Substitutions in a minibinder against an Umezawaea HEPN domain-containing protein

The target is a HEPN domain-containing protein from Umezawaea.

Target sequence: MNDRNVLDRLAHVERMLSDARTLDGVRVRCGAWLLRTTLERAVVALCAARCGPNGSMHAMLLSLPRYLDDDVAEDTAQLWHALCRAAHHHDYEIAPTVDELRGWHCDTARLADALLAELPDLLPRPRVEAGSRRRG

Starting binder sequence: MEISVKLTEREKEALKRMKPRVVRLGEARDDDAAVVSDDGSIFAMYLPATKEALLYLDAPDGTYLFRITKDGVRVRRID

All structures and binding outcomes here are computed predictions, with no measurements behind them.

1. The mutant with threonine in place of Asp79 is predicted to bind the target worse. At the binder's C-terminus, aspartate lies against target Asn5 and forms a salt bridge with target Arg9. Threonine touches both, plus target Asp8, but lacks the charge, which probably explains the loss.

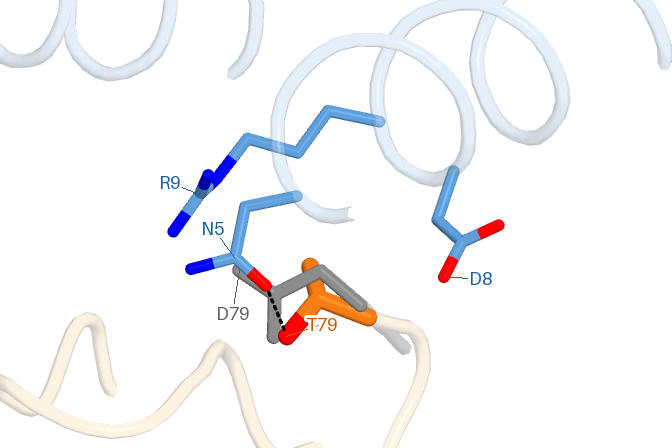
Threonine (orange) in place of binder Asp79 (gray), with target Asn5, Asp8 and Arg9 (blue). These views use one predicted model apiece and draw its polar contacts as dashes; only those that persist from model to model count as bonds in the text.

2. If the binder takes on threonine in place of Arg77, its predicted engagement is greatly impaired. This fifth-strand arginine only grazes target Asn5, yet the mutant cannot be placed reliably on the target. So slight a contact does not explain the result.

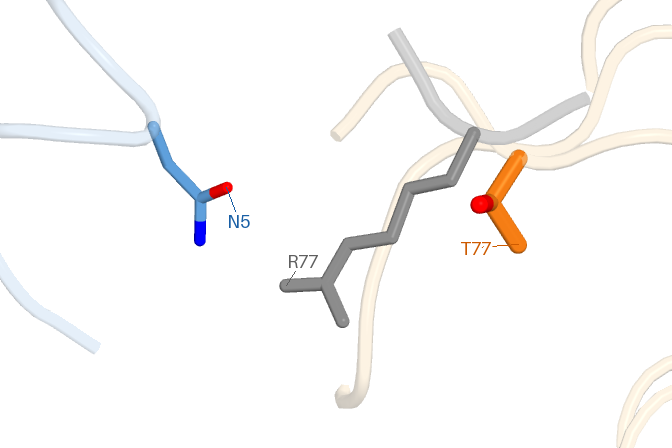
Threonine in place of binder Arg77, with target Asn5.

3. Introduced together, phenylalanine in place of Leu47 and leucine in place of Thr63 greatly improve predicted binding. On the second strand, phenylalanine meets target Arg27 as leucine did. On the fourth, Leu63 trades a hydrogen bond to target Arg9 for packing against target Arg9, Trp33 and Leu34. Covering this largely nonpolar patch may help, although neither substitution is isolated. This mutant becomes the parent sequence.

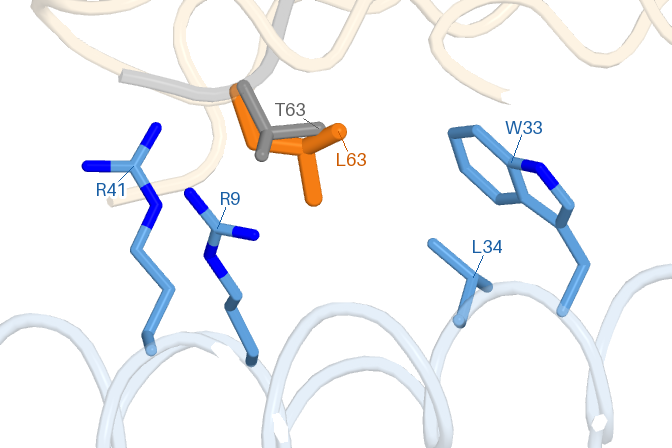
Leucine in place of binder Thr63, with target Arg9, Trp33, Leu34 and Arg41.

4. With aspartate in place of Leu65, predicted affinity is sharply down. The fourth-strand leucine only brushes target His12, and the mutant has no dependable placement. A charge may disturb nonpolar packing within the binder, but the interface contacts cannot establish this.

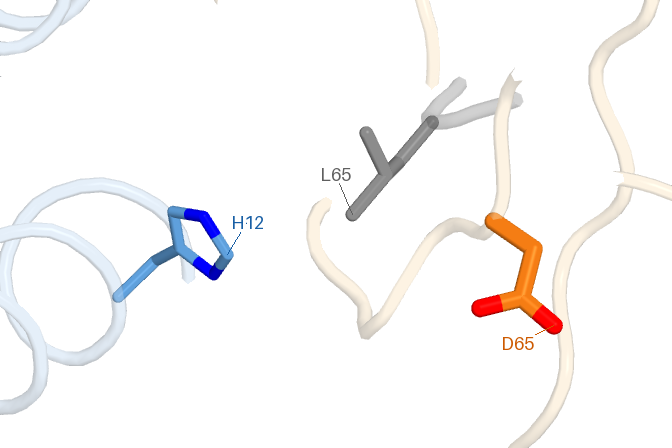
Aspartate in place of binder Leu65, overlaid on the parent pose, with target His12.

5. Versus the parent sequence, a mutant with isoleucine in place of Ala34 and valine in place of Ile42 is predicted to bind about equally well. First-strand Ile34 reaches target Val26 more fully than alanine, while second-strand position 42 stays marginal to target Trp33. The added contact brings no evident gain, and neither substitution is retained.

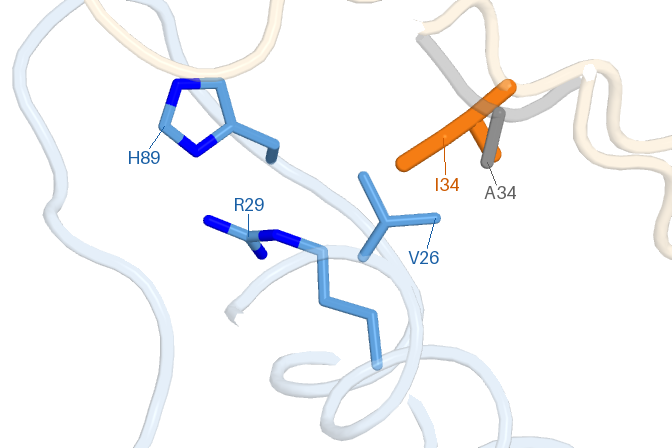
Isoleucine in place of binder Ala34, with target Val26, Arg29 and His89.

6. Asparagine in place of Ala34, with alanine in place of Ile78, is expected to weaken the complex. Asparagine gains contact with target Val26, but alanine in the terminal loop largely withdraws from target His12. An unfavorable approach of binder Arg76 to target Arg15 also disappears. Lost packing at His12 or a polar group beside valine could outweigh that relief.

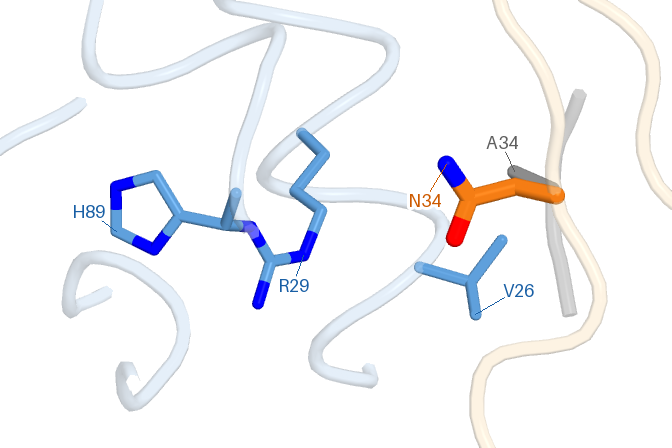
Asparagine in place of binder Ala34, with target Val26, Arg29 and His89.

7. The mutant with aspartate in place of Ala59 and arginine in place of Ile78 is predicted to bind far worse. In the parent sequence, the third-strand Ala59 backbone hydrogen-bonds to target Arg41, and Ile78 rests on target His12. The mutant's position is uncertain, and either new charge could be responsible.

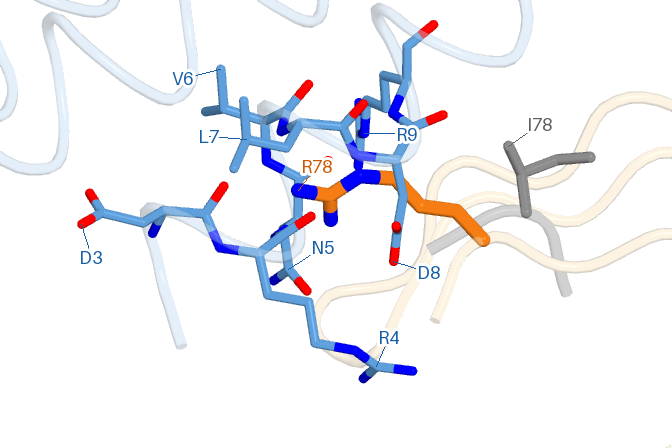
Arginine in place of binder Ile78, overlaid on the parent pose, with target Asp3 through Arg9.

8. If the binder takes on isoleucine in place of Leu63, its engagement will likely be impaired. Isoleucine keeps target Arg9 and Leu34 but exchanges Trp33 for Thr37, and binder Asp58 loses its salt bridge to Arg9. Shape appears to matter here: isoleucine, like the original threonine, branches near the backbone and lacks leucine's packing against Trp33.

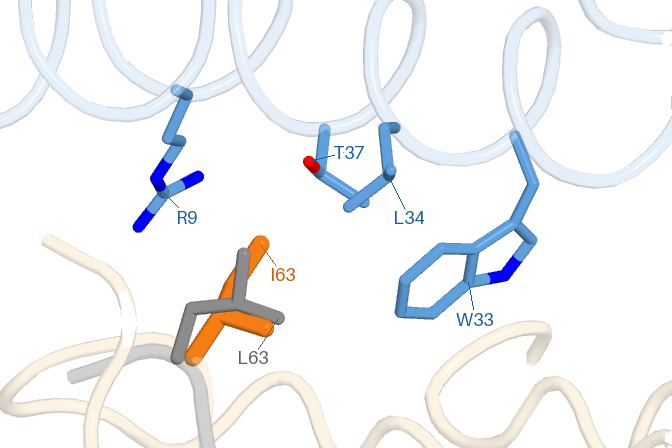
Isoleucine in place of binder Leu63, with target Arg9, Trp33, Leu34 and Thr37.

9. Glycine in place of Tyr56 severely impairs predicted binding. The third-strand tyrosine hydrogen-bonds to target His12 and nestles against target His12, Cys30, Trp33 and Leu34. Glycine has no side chain to fill this space and may also loosen the strand. No convincing complex emerges.

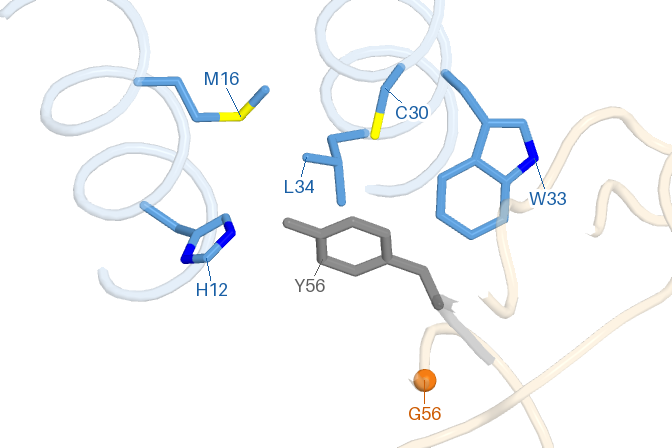
Glycine in place of binder Tyr56, overlaid on the parent pose, with target His12, Met16, Cys30, Trp33 and Leu34.

10. With asparagine in place of Asp32, predicted affinity is up. The loop aspartate only skims target Val26, whereas asparagine settles against it and hydrogen-bonds to target Asp24. Binder Ala34 also closes on Val26. A neutral hydrogen-bond donor presumably suits Asp24 better than another negative charge. This mutant becomes the parent sequence.

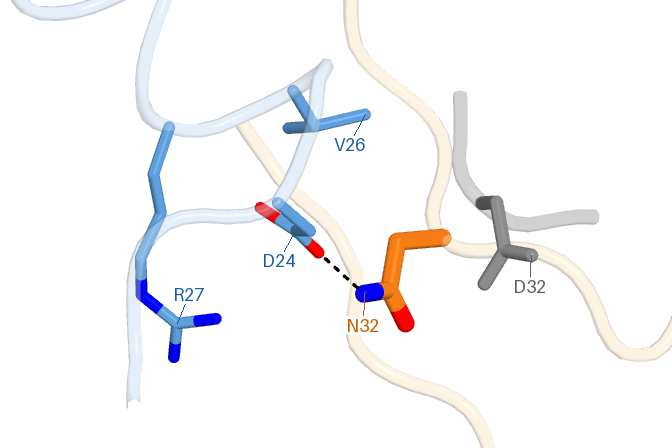
Asparagine in place of binder Asp32, with target Asp24, Val26 and Arg27.

11. Versus the parent sequence, isoleucine in place of Ala33 with glutamate in place of Pro60 gives far worse predicted binding. First-strand Ala33 is marginal to target Val26, while the Pro60 loop backbone hydrogen-bonds to target Arg41. The mutant cannot be positioned reliably. Added bulk or lost loop rigidity might be responsible.

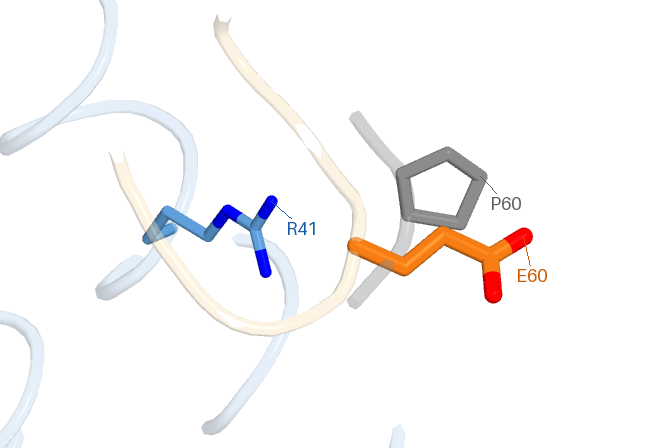
Glutamate in place of binder Pro60, overlaid on the parent pose, with target Arg41.

12. Lysine in place of Glu27 is expected to leave the complex about as strong. Neither residue makes lasting target contact from this loop, which probably explains why reversing the charge matters little. The parent sequence keeps glutamate.

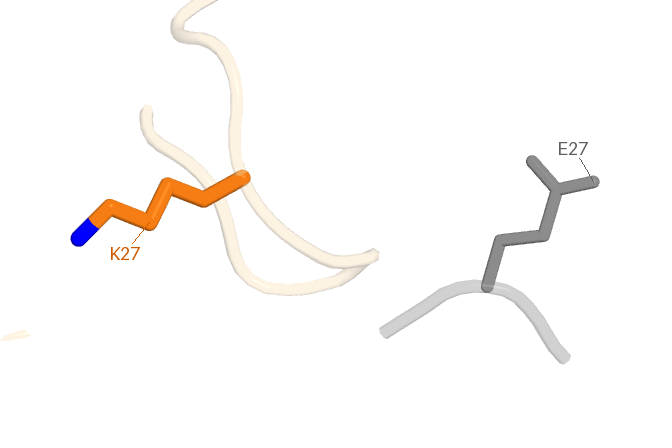
Lysine in place of binder Glu27, with the parent overlaid on the mutant pose and no target residue near enough to draw.

13. The mutant with methionine in place of Val36 is predicted to bind about as well. The first-strand valine lightly touches target Arg29, Trp33, Ala87 and His88. The longer methionine leans on Trp33 without evident benefit and is not carried forward.

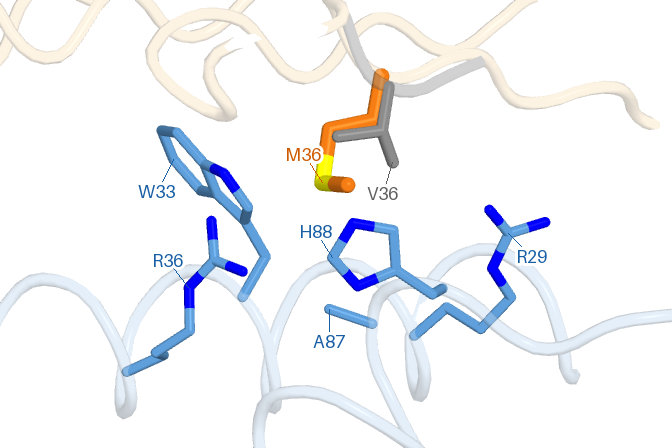
Methionine in place of binder Val36, with target Arg29, Trp33, Arg36, Ala87 and His88.

14. If the binder takes on leucine in place of Phe43 and aspartate in place of Ala59, its engagement will likely be greatly impaired. The second-strand phenylalanine covers target Arg29, Cys30 and Trp33, and the Ala59 backbone bonds to target Arg41. The mutant's placement is unresolved. Losing the ring may be costly, but Asp59 also appears in mutant 7 and could account for both results.

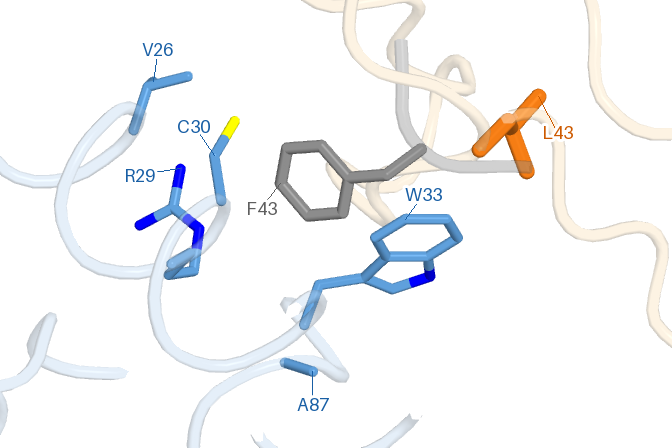
Leucine in place of binder Phe43, with target Val26, Arg29, Cys30, Trp33 and Ala87.

15. Introduced together, glutamine in place of Asp58 and tryptophan in place of Asp79 strongly impair predicted binding. Third-strand Gln58 still touches target Trp33 and Thr37, but salt bridges to target Arg9 and Arg41 give way to a hydrogen bond to Arg9. Trp79 spreads across target Asn5, Asp8, Arg9, His12 and Leu34 and bonds to Asn5 through the backbone, yet also forfeits a salt bridge. Binder Met45, Tyr56 and Pro60 lose contacts too. Broader packing apparently cannot replace the charge pairing.

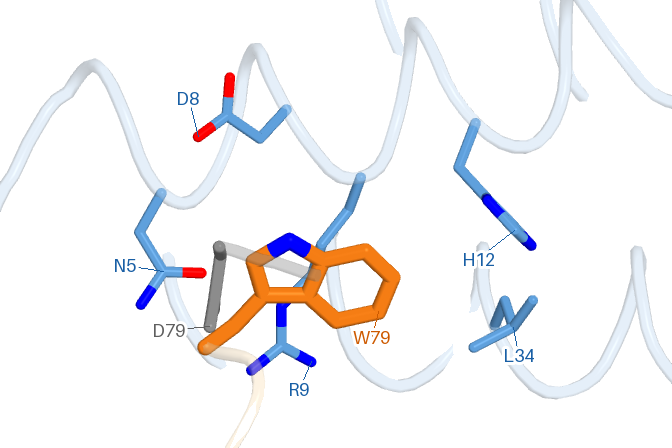
Tryptophan in place of binder Asp79, with target Asn5, Asp8, Arg9, His12 and Leu34.

16. With leucine in place of Phe47 and asparagine in place of Asp79, predicted affinity is down. Leucine still meets target Arg27. Asparagine hydrogen-bonds to target Asn5 and Arg9 without a salt bridge, and binder Asn32 loses target Asp24 and Val26. The result fits a preference for charge at position 79, though the reversion at 47 may contribute.

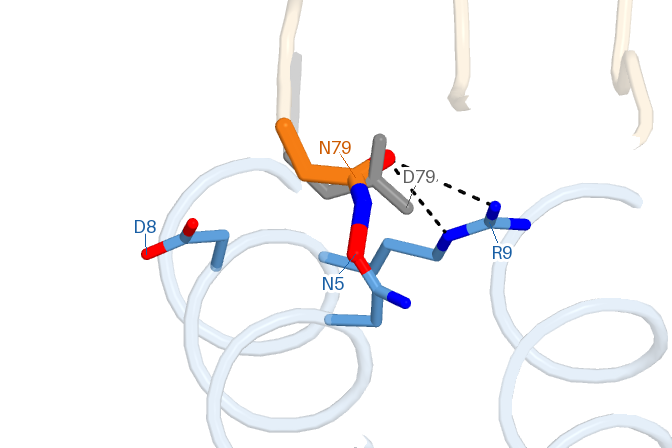
Asparagine in place of binder Asp79, with target Asn5, Asp8 and Arg9.

17. Versus the parent sequence, proline in place of Ala34 is predicted to bind worse. Contact with target Val26 persists, but binder Asn32 loses target Asp24 and Val26, and binder Met45 loses target Arg27. Proline, which lacks a backbone NH, may distort the strand and its adjoining loop.

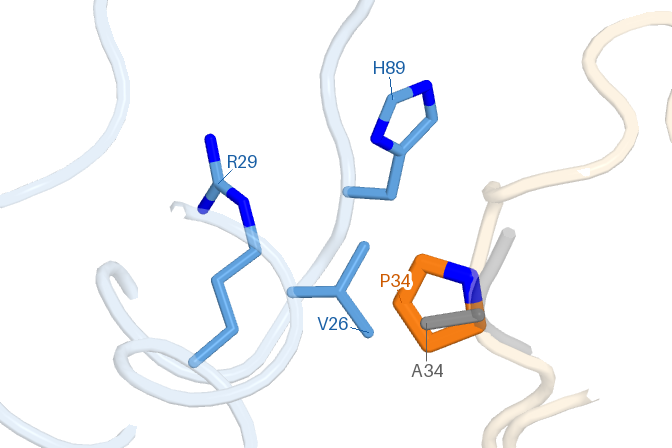
Proline in place of binder Ala34, with target Val26, Arg29 and His89.

18. Methionine in place of both Ile42 and Tyr56 is expected to weaken the complex. Position 42 remains marginal to target Trp33. Met56 keeps target Cys30 and Trp33 but gives up Leu34 and His12, including the hydrogen bond, while binder Met45 and Pro60 lose target Arg27 and Arg41, respectively. Methionine probably replaces only part of tyrosine's role, although it is not tested alone.

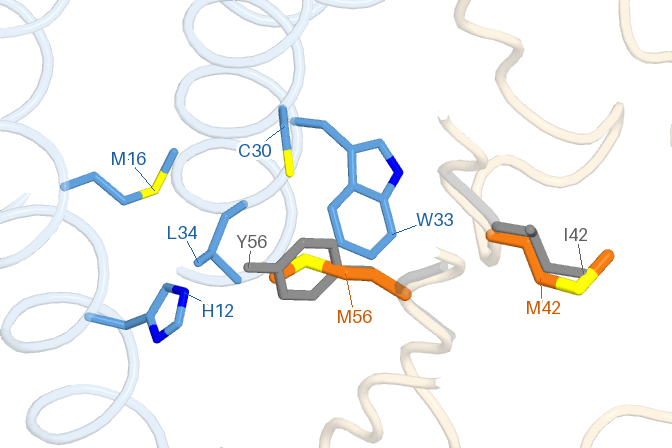
Methionine in place of binder Tyr56 and Ile42, with target His12, Met16, Cys30, Trp33 and Leu34.

19. The mutant with tyrosine in place of Ile78 is predicted to bind worse. Tyrosine keeps the packing against target His12 and adds a hydrogen bond to it. However, binder Asp79 loses its packing and salt bridge with target Arg9, and binder Pro60 loses its bond to target Arg41. The larger ring may displace the terminus.

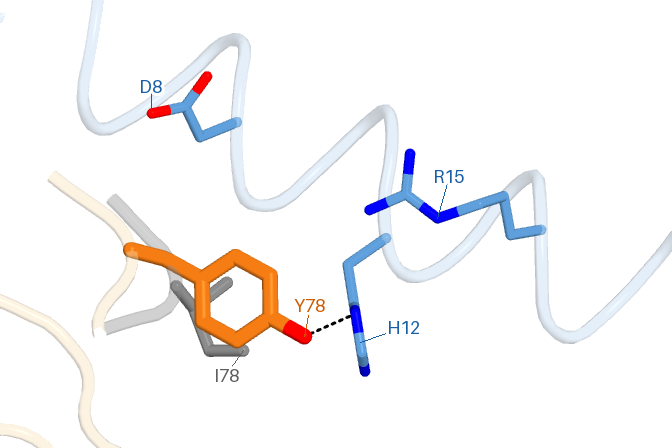
Tyrosine in place of binder Ile78, with target Asp8, His12 and Arg15.

The best design is mutant 10, which carries Asn32, Phe47 and Leu63. It has a confidently modelled interface and is predicted to bind far better than the starting binder.

Final binder sequence: MEISVKLTEREKEALKRMKPRVVRLGEARDDNAAVVSDDGSIFAMYFPATKEALLYLDAPDGLYLFRITKDGVRVRRID

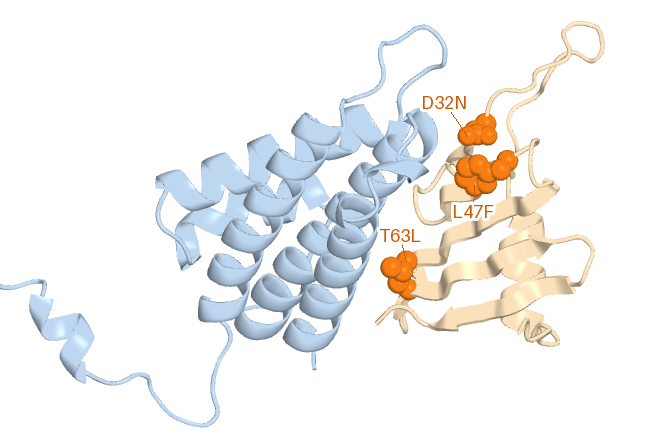
The final complex, with the target pale blue, the binder pale orange and the substituted side chains as orange spheres.

The predictions favor aromatic and nonpolar side chains over the target's helical surface around Cys30, Trp33 and Leu34. Binder Phe43, Tyr56 and Leu63 cover this patch, with tyrosine also bonding to target His12 and leucine preferred to isoleucine. Binder Met45 and Phe47 extend the packing to target Arg27, and Ile78 rests on His12.

Around this core, the predictions favor matched polar groups: aspartates at binder positions 58 and 79 facing target Arg9, with Asp58 also reaching Arg41, and neutral asparagine at 32 beside target Asp24. Binder Arg21 pairs with target Asp91, and backbone bonds link binder Gly40 to target Trp33 and Arg36, and binder Ala59 and Pro60 to Arg41.

They disfavor neutralizing those aspartates, removing the ring at 56, and placing proline at 34, tyrosine at 78 or possibly aspartate at 59. Binder Leu65 and Arg77 are best retained despite their slight contacts, and added contact offers little when it costs an existing salt bridge.